# Side-chain swaps in a minibinder against nucleoside 2-deoxyribosyltransferase

A tyrosine on a target helix, with a proline, an isoleucine and a leucine just before it, marked the site examined here. The target was nucleoside 2-deoxyribosyltransferase from the Terrabacteria group, and its partner was a 65-residue minibinder. All structures and binding effects were computed, and none was measured experimentally.

Target sequence: MRYLECPDTYEPHAGDGPLVFLAGGITGCPDWQREAVRGLSTTDWVVANPRRQNFPIGDPSAAETQIRWEHRHLTRADLVLFWFPASDAQVTTQPIALYELGAAAAGGRRLVVGAAPGYPRQTDVRLQLWLARPDVEVQSTLRATLAQARHAL

Starting binder sequence: NDPAERRRLAIEQDLKDLALLHSLFKEDVAEAYAATSSGEEKARLERISRALDATHDGKVGSAGQ

Co-folded model of the target and the binder:
């Protein structure tokens, strides 16, 4: 596995496996991205993780850099993995990830999607994908979502 | 007051991030439209473009609270 973390830009190398982008909740969410990266460590994939270990809190341009990085790697990915962990609706509904899901689904991207039962918008994810992308079955656990990703690639 | 202010600032940042994502997705749709010769694909992309414009207008209306 080749690991890529924001803000390092992906440069393709000959013999690289597929590029997989980890989309989903960051702010106000558990670090499920770390669990996903560990679960993919035996693959020959390139895994792009938008969740930075050292986010530069004092840099006013960091949010725009993050959004542009996410967009670039999501659009270049061979597979976009979406995970919506459980979250407190008073803290976050993961609105950035929801927008990215809508854009990726409408854009015809190759997707695997999971949403935890404790995610406030889980039903919205299931219903919207049932209407827009019935080919995508929404999983209830991160483990099942990762298994679906391995099956898709 | 501190918790309420932190929540307000987080929502404000999310709205800025969503506006940037929305503009980037509109650019993606425009590029795909220019790149395809399929009339069916052009019609699909035009429908998406209209929905993106309508979504932006709707969000402006909700900001008055």
């Amino acid at each position: 596995m080749r690991y890529l973390e924001c803000p390092d830009t992906y440069e393709p190398h000959a013999g690289d496996g597929p590029l997989v982008f980890l989309a989903g909740g960051i702010t106000g969410c558990p670090d499920w991205q770390r669990e996903a990266v560990r679960g993919l460590s035996t693959t020959d994939w390139v895994v792009a993780n938008p969740r930075r270990q050292n986010f530069p809190i004092g840099d006013p341009s960091a949010a725009e850099t993050q959004i542009r990085w996410e967009h670039r790697h999501l659009t270049r990915a061979d597979l976009v993995l979406f995970w919506f962990p459980a979250s407190d609706a008073q803290v976050t509904t993961q609105p950035i990830a929801l927008y990215e899901l809508g854009a990726a689904a409408a854009g015809g991207r190759r997707l695997v999607v999971g949403a935890a039962p404790g995610y406030p918008r889980q039903t919205d994810v299931r219903l919207q994908l049932w209407l827009a992308r019935p080919d995508v079955e929404v999983q209830s656990t991160l483990r099942a979502t990762l298994a679906q990703a391995r099956h898709a690639l | 007051n501190d918790p309420a202010e932190r929540r307000r600032l987080a929502i404000e940042q999310d709205l800025k991030d969503l506006a940037l994502l929305h503009s980037l997705f509109k650019e993606d749709v425009a590029e795909a439209y220019a790149a395809t010769s399929s009339g069916e694909e052009k019609a699909r992309l035009e429908r998406i473009s209209r929905a993106l414009d309508a979504t932006h207008d709707g969000k402006v209306g909700s900001a008055g609270q």

In the starting model, binder helix 1 lay against that tyrosine, Y99, and its neighbours P95 and I96, and also against a target stretch bearing E64, I67, R68 and H71. Each mutant was made from, and compared with, the current lead, meaning the best design up to that point.

## Helix 1 and nearby positions on helix 2

The L20K mutant was assessed first, and its predicted binding was far weaker than that of the starting design. Binder L20 had rested against target E64, I67 and R68, whereas the lysine mutant could not be placed reliably. Leucine can cover both an isoleucine and the aliphatic stems of charged residues, and a positive charge beside target R68 may have suited this patch poorly.

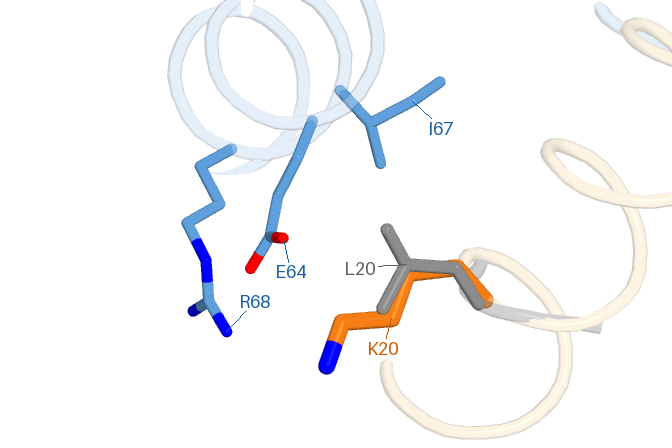
L20K beside target E64, I67 and R68, with the old side chain in gray, the new one in orange and target residues in blue. Only one of the repeated predictions is pictured each time, with dashes for its possible hydrogen bonds; the discussion ignores those that don't recur across predictions.

The computed effect of R7L/L52D on binding was strongly negative. Binder R7 had only grazed target Q90, as had binder L52 target Y99, and the mutant had no dependable bound arrangement. A carboxylate near a nonpolar surface could have been costly, but the two swaps were not separated.

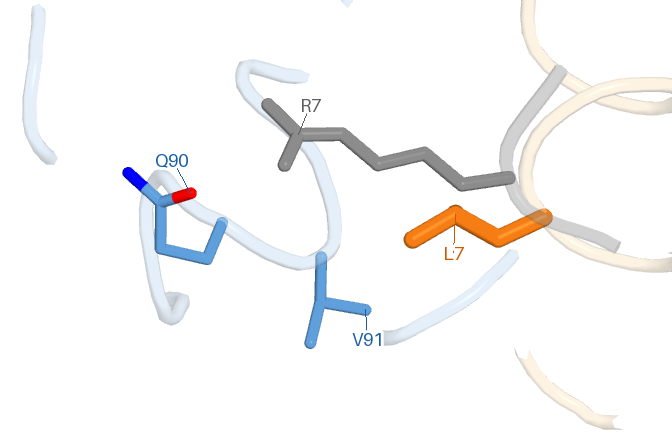
R7L with target Q90 and V91, the mutant superimposed on the earlier design's pose.

Introducing D17Y/R44F gave a steep decline in predicted binding. Binder D17 had lain against target I67, and binder R44 had donated a hydrogen bond to the backbone of target A106. Phenylalanine cannot make that bond, and tyrosine needs much more room than aspartate. Either might have mattered, and no trustworthy complex emerged to distinguish them.

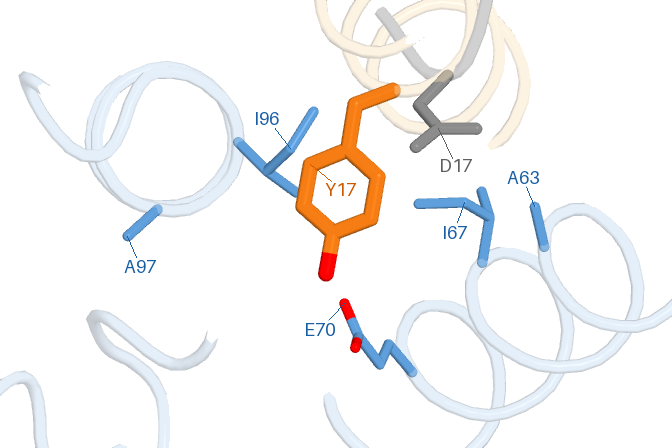
D17Y overlaid on the earlier design's pose, among target A63, I67, E70, I96 and A97.

D17V, compared with the current lead, was predicted to reduce affinity sharply. Valine kept the contact with target I67 and added I96, while binder L24 reached target R68 and binder F25 reached target H71 and L74. However, binder L20 left target R68, and binder R44 lost its hydrogen bond. These contacts did not readily explain so large a decline, and the starting design remained the lead.

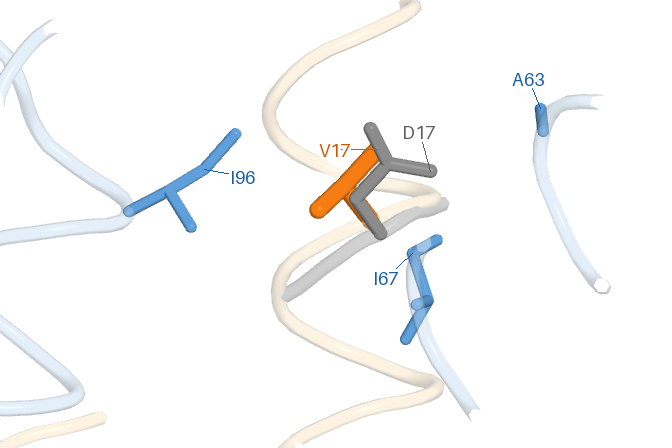
D17V with target A63, I67 and I96.

## The target surface from P95 to A106

For L18A/I48V, modelled binding was stronger than that of the current lead. Binder L18 had covered target P95, I96 and Y99, while alanine only brushed I96. On helix 2, valine settled against target A106, which isoleucine had scarcely reached. Binder L21 and F25 gained target H71, binder L24 replaced L20 against target R68, and the hydrogen bond from binder R44 disappeared. The smaller side chains may have let the helices reseat, although neither could be credited alone. Both swaps were carried forward.

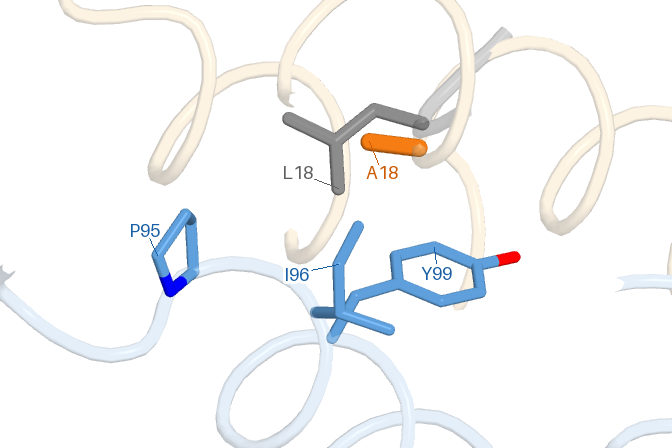
L18A facing target P95, I96 and Y99.

The predicted effect of K59I on binding was positive. The lysine on binder helix 2 had contacted target L98, and isoleucine touched both L98 and P95. A branched hydrocarbon probably matched this nonpolar patch better than a flexible, charged chain. K59I joined L18A/I48V in the current lead.

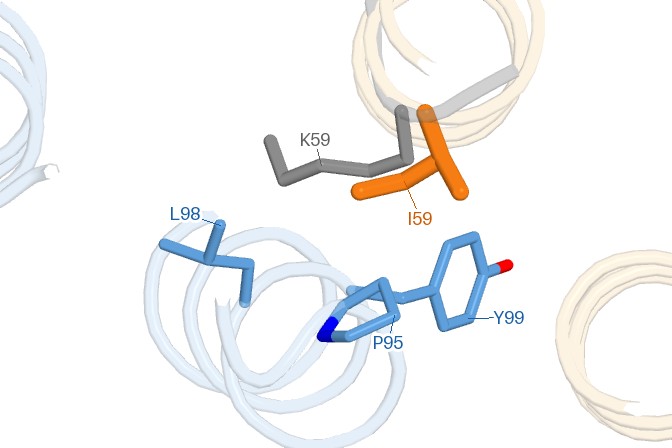
K59I near target P95, L98 and Y99.

Introducing D14W/D28Q produced a large drop in computed binding. Binder D14 had sat against target P95, and binder D28 had formed a hydrogen bond with target H71, toward opposite ends of the helix 1 contact face. The mutant's position was uncertain. The bulky indole or the loss of either negative charge could have contributed.

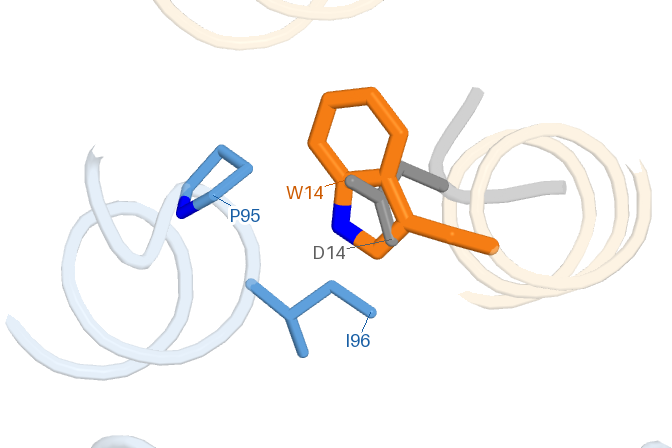
D14W beside target P95 and I96.

Relative to the current lead, D17I/T55Y was expected to lower affinity greatly. Isoleucine touched target I67 and I96, as binder D17 did in this lead. Tyrosine retained the threonine's contacts with target Y99 and G102 and extended to Q128, and binder V48 picked up contact with target A106. The wider contact did not account for the result.

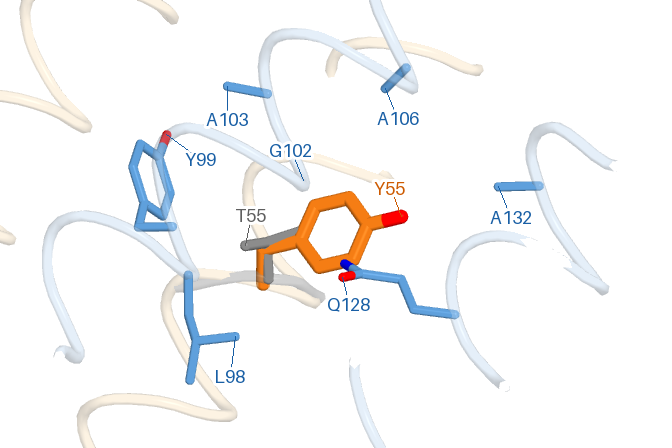
T55Y among target L98, Y99, G102, A103, A106, Q128 and A132.

When T55N was assessed, its predicted binding was much weaker than that of the current lead. Binder T55 had fitted against target Y99 and G102, and with asparagine no convincing complex was obtained. Glycine leaves a shallow hollow on a helix surface, which plausibly suited the compact, methyl-bearing threonine better than a more polar amide.

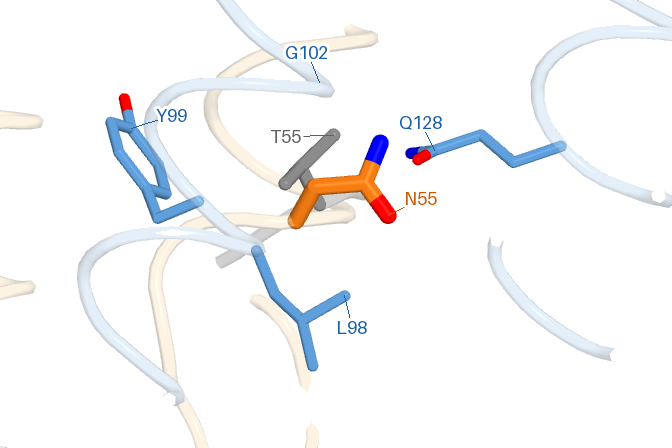
T55N superimposed on the earlier design's pose, with target L98, Y99, G102 and Q128.

## The target's Q90 loop and the surroundings of Y99

The modelled effect of R7L/H56F on binding was negative. In the current lead, binder R7 lay against target Q90 and hydrogen-bonded to its backbone; leucine, whose side chain has no donor, touched target V91 instead. Phenylalanine kept the contact of binder H56 with target Y99. Binder I11 also met target V91, and binder D14 left target P95 to bond with target T27. The rearrangement near the loop may have been unfavorable, but a cost from H56F could not be excluded.

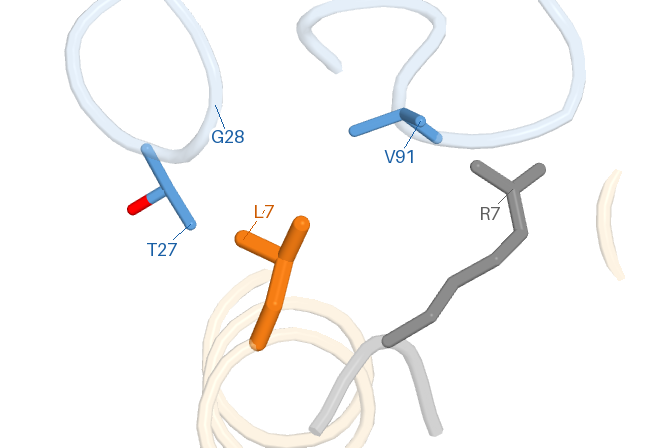
R7L with target T27, G28 and V91, the old binder overlaid on the new pose.

Introducing A18L/H22N led to a decline in predicted binding. The restored leucine again covered target P95, I96 and Y99, and asparagine, like binder H22 before it, both touched and hydrogen-bonded to Y99. On helix 2, however, binder T55 and H56 lost target Y99, and binder L52 lost target A103. Together, the swaps appeared to gain contact on one helix at the expense of the other.

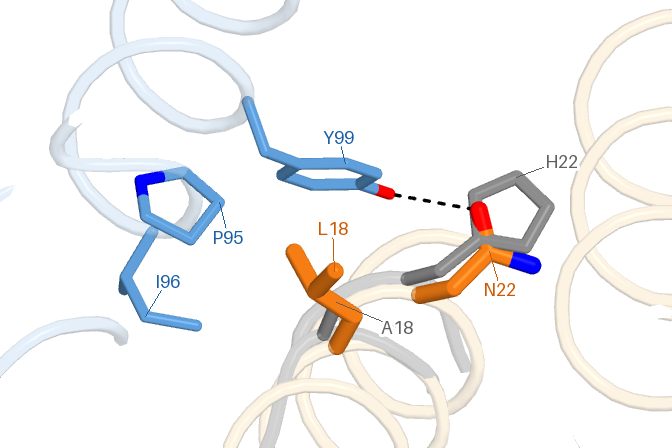
A18L/H22N beside target P95, I96 and Y99.

## The target helices bearing H71 and Y99

D17L/F25N was predicted to reduce affinity severely relative to the current lead. Binder F25 had bridged target H71, L74 and T75 on one side and Y99 and A103 on the other, while binder D17 had met target I67 and I96. The mutant found no well-defined position. A small amide was unlikely to replace the ring's broad nonpolar surface, although D17L could also have been responsible.

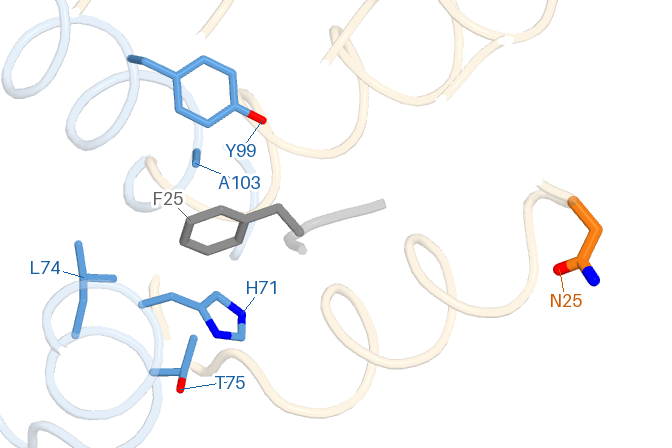
F25N laid over the earlier design's pose, with target H71, L74, T75, Y99 and A103.

The R7N/I59F mutant had computed binding far weaker than that of the current lead. Asparagine, much shorter than arginine, gave up the bond to target Q90 and made no lasting contact. Phenylalanine kept target P95 but exchanged L98 for I96 and Y99. Binder D14 moved from target P95 to I96, and binder L21 and H22 lost their packing against target H71 and Y99, respectively. Although binder A18 and L20 gained contacts, the pair of swaps seemed to have unsettled helix 1.

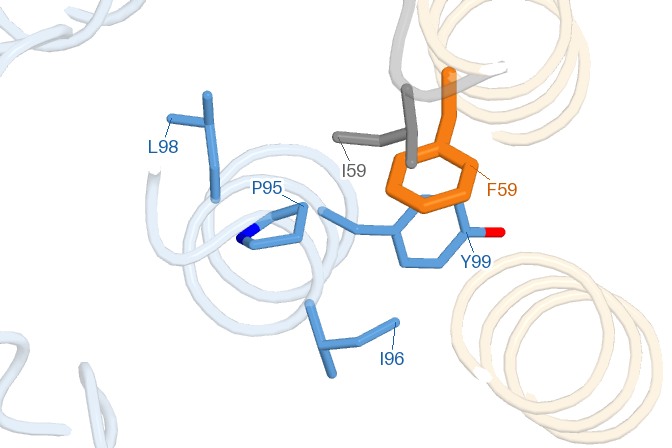
I59F with target P95, I96, L98 and Y99.

The effect of L21N/I59M on predicted binding was heavily negative. Binder L21 had nestled among target I67, H71, Y99 and E100, of which asparagine retained only Y99. Methionine held target P95 but lost L98. Both swaps thinned the nonpolar packing, a likely cause that could not be apportioned between them.

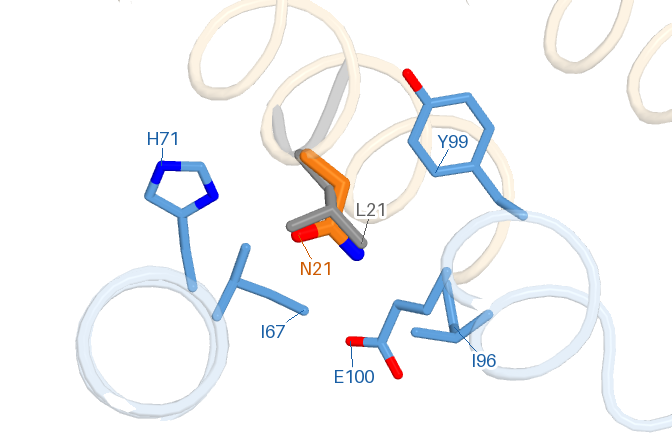
L21N among target I67, H71, I96, Y99 and E100.

Introducing L52R brought a large decline in modelled binding. Arginine touched target A103 just as leucine had, while binder I59 gained target Y99 and binder F25 lost target T75. These modest shifts explained little. The cost of partly burying a charge beside an alanine was a possible reason, and would also fit the earlier mutant containing L52D.

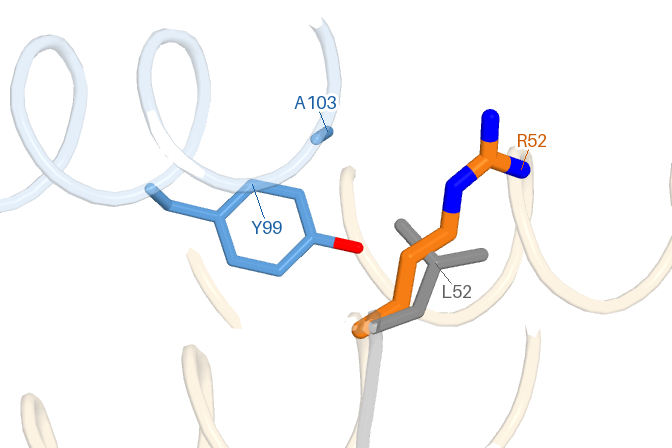
L52R near target Y99 and A103.

Against the current lead, D17S/T55F was predicted to weaken affinity greatly. Serine preserved the contacts with target I67 and I96, phenylalanine preserved those with target Y99 and G102, and binder I59 shifted from target L98 to Y99. The ring may have been too large for the threonine's place, but removal of the aspartate was an equally plausible cause.

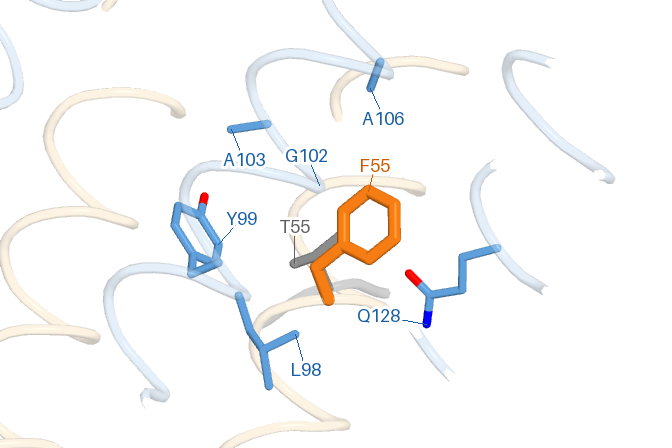
T55F with target L98, Y99, G102, A103, A106 and Q128.

F25L was assessed alone, and its expected binding was far weaker than that of the current lead. The binder's phenylalanine had spanned target H71, L74, T75, Y99 and A103, whereas the leucine mutant could not be positioned with any certainty. Hydrophobicity alone therefore seemed insufficient here, and the reach and flat face of the ring probably mattered.

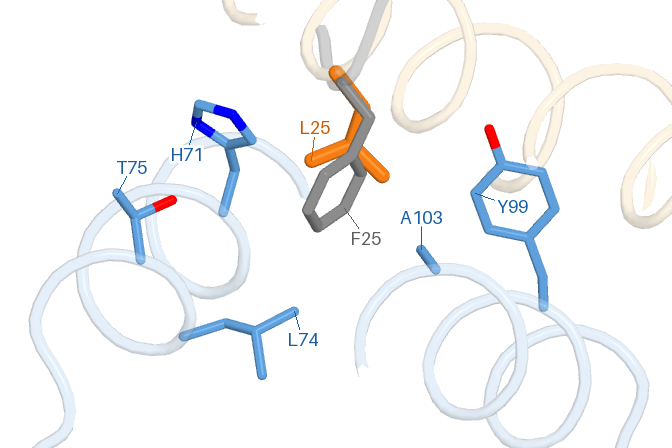
F25L among target H71, L74, T75, Y99 and A103.

The computed effect of A18L/A63L on binding was positive. Where binder A18 had only skimmed target I96, leucine engaged P95, I96 and Y99. Binder A63, near the end of helix 2, had made no persistent contact, and its replacement reached target P95. Binder I59 also gained target Y99. Enclosing the proline from both helices may have helped, although the share of each leucine was unresolved. Both swaps were kept.

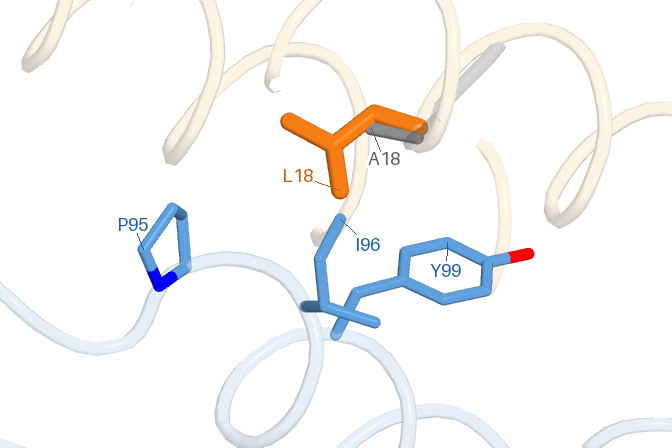
A18L facing target P95, I96 and Y99.

## The interface as a whole

The best design overall differed from the start by I48V/K59I/A63L, position 18 having returned to leucine. Its predicted binding was far stronger than that of the start, and its interface was modelled with confidence.

Final binder sequence: NDPAERRRLAIEQDLKDLALLHSLFKEDVAEAYAATSSGEEKARLERVSRALDATHDGIVGSLGQ

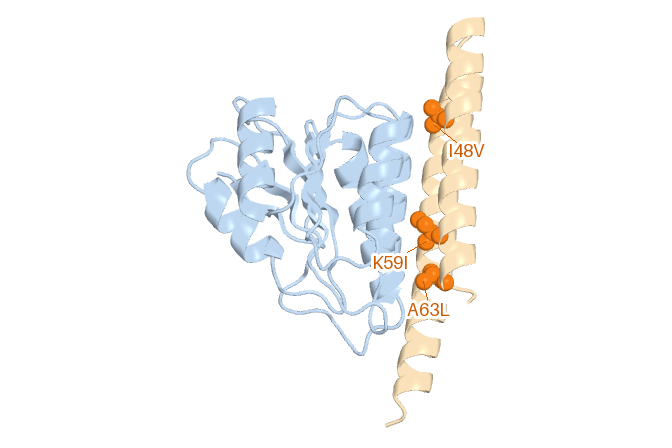
The whole final complex, with the target in pale blue, the binder in pale orange and side chains that differ from the start as orange spheres.

The predictions favored a nonpolar face on binder helix 1, with leucine at 20 against target I67 and R68 and phenylalanine at 25 between target H71 and Y99. Leucine at 21 filled the centre, although it was changed only in a double mutant. On helix 2 they favored leucine at 52 against target A103, threonine at 55 beside target Y99, and isoleucine over lysine at 59 against target P95 and L98. Binder V48 and L63 were supported only in pairs, and both alanine and leucine at 18 appeared in improved mutants.

Around this core, the favored design kept hydrogen bonds from binder R7 to the backbone of target A89 and V91, from binder H22 to target Y99, from binder D28 to target H71, and from binder S62 to target R121, none tested in isolation. It also kept aspartate at 17 despite its nonpolar neighbours: every mutant that replaced it fared far worse, though only D17V isolated the position.

The predictions argued against positive charge at binder positions 20 and 52, loss of the ring at 25, and asparagine at 55, with less direct evidence against aromatic rings at 55 and 59. They favored aliphatic side chains around target P95 and L98, with the binder's existing polar contacts to target H71, Y99 and the Q90 loop retained.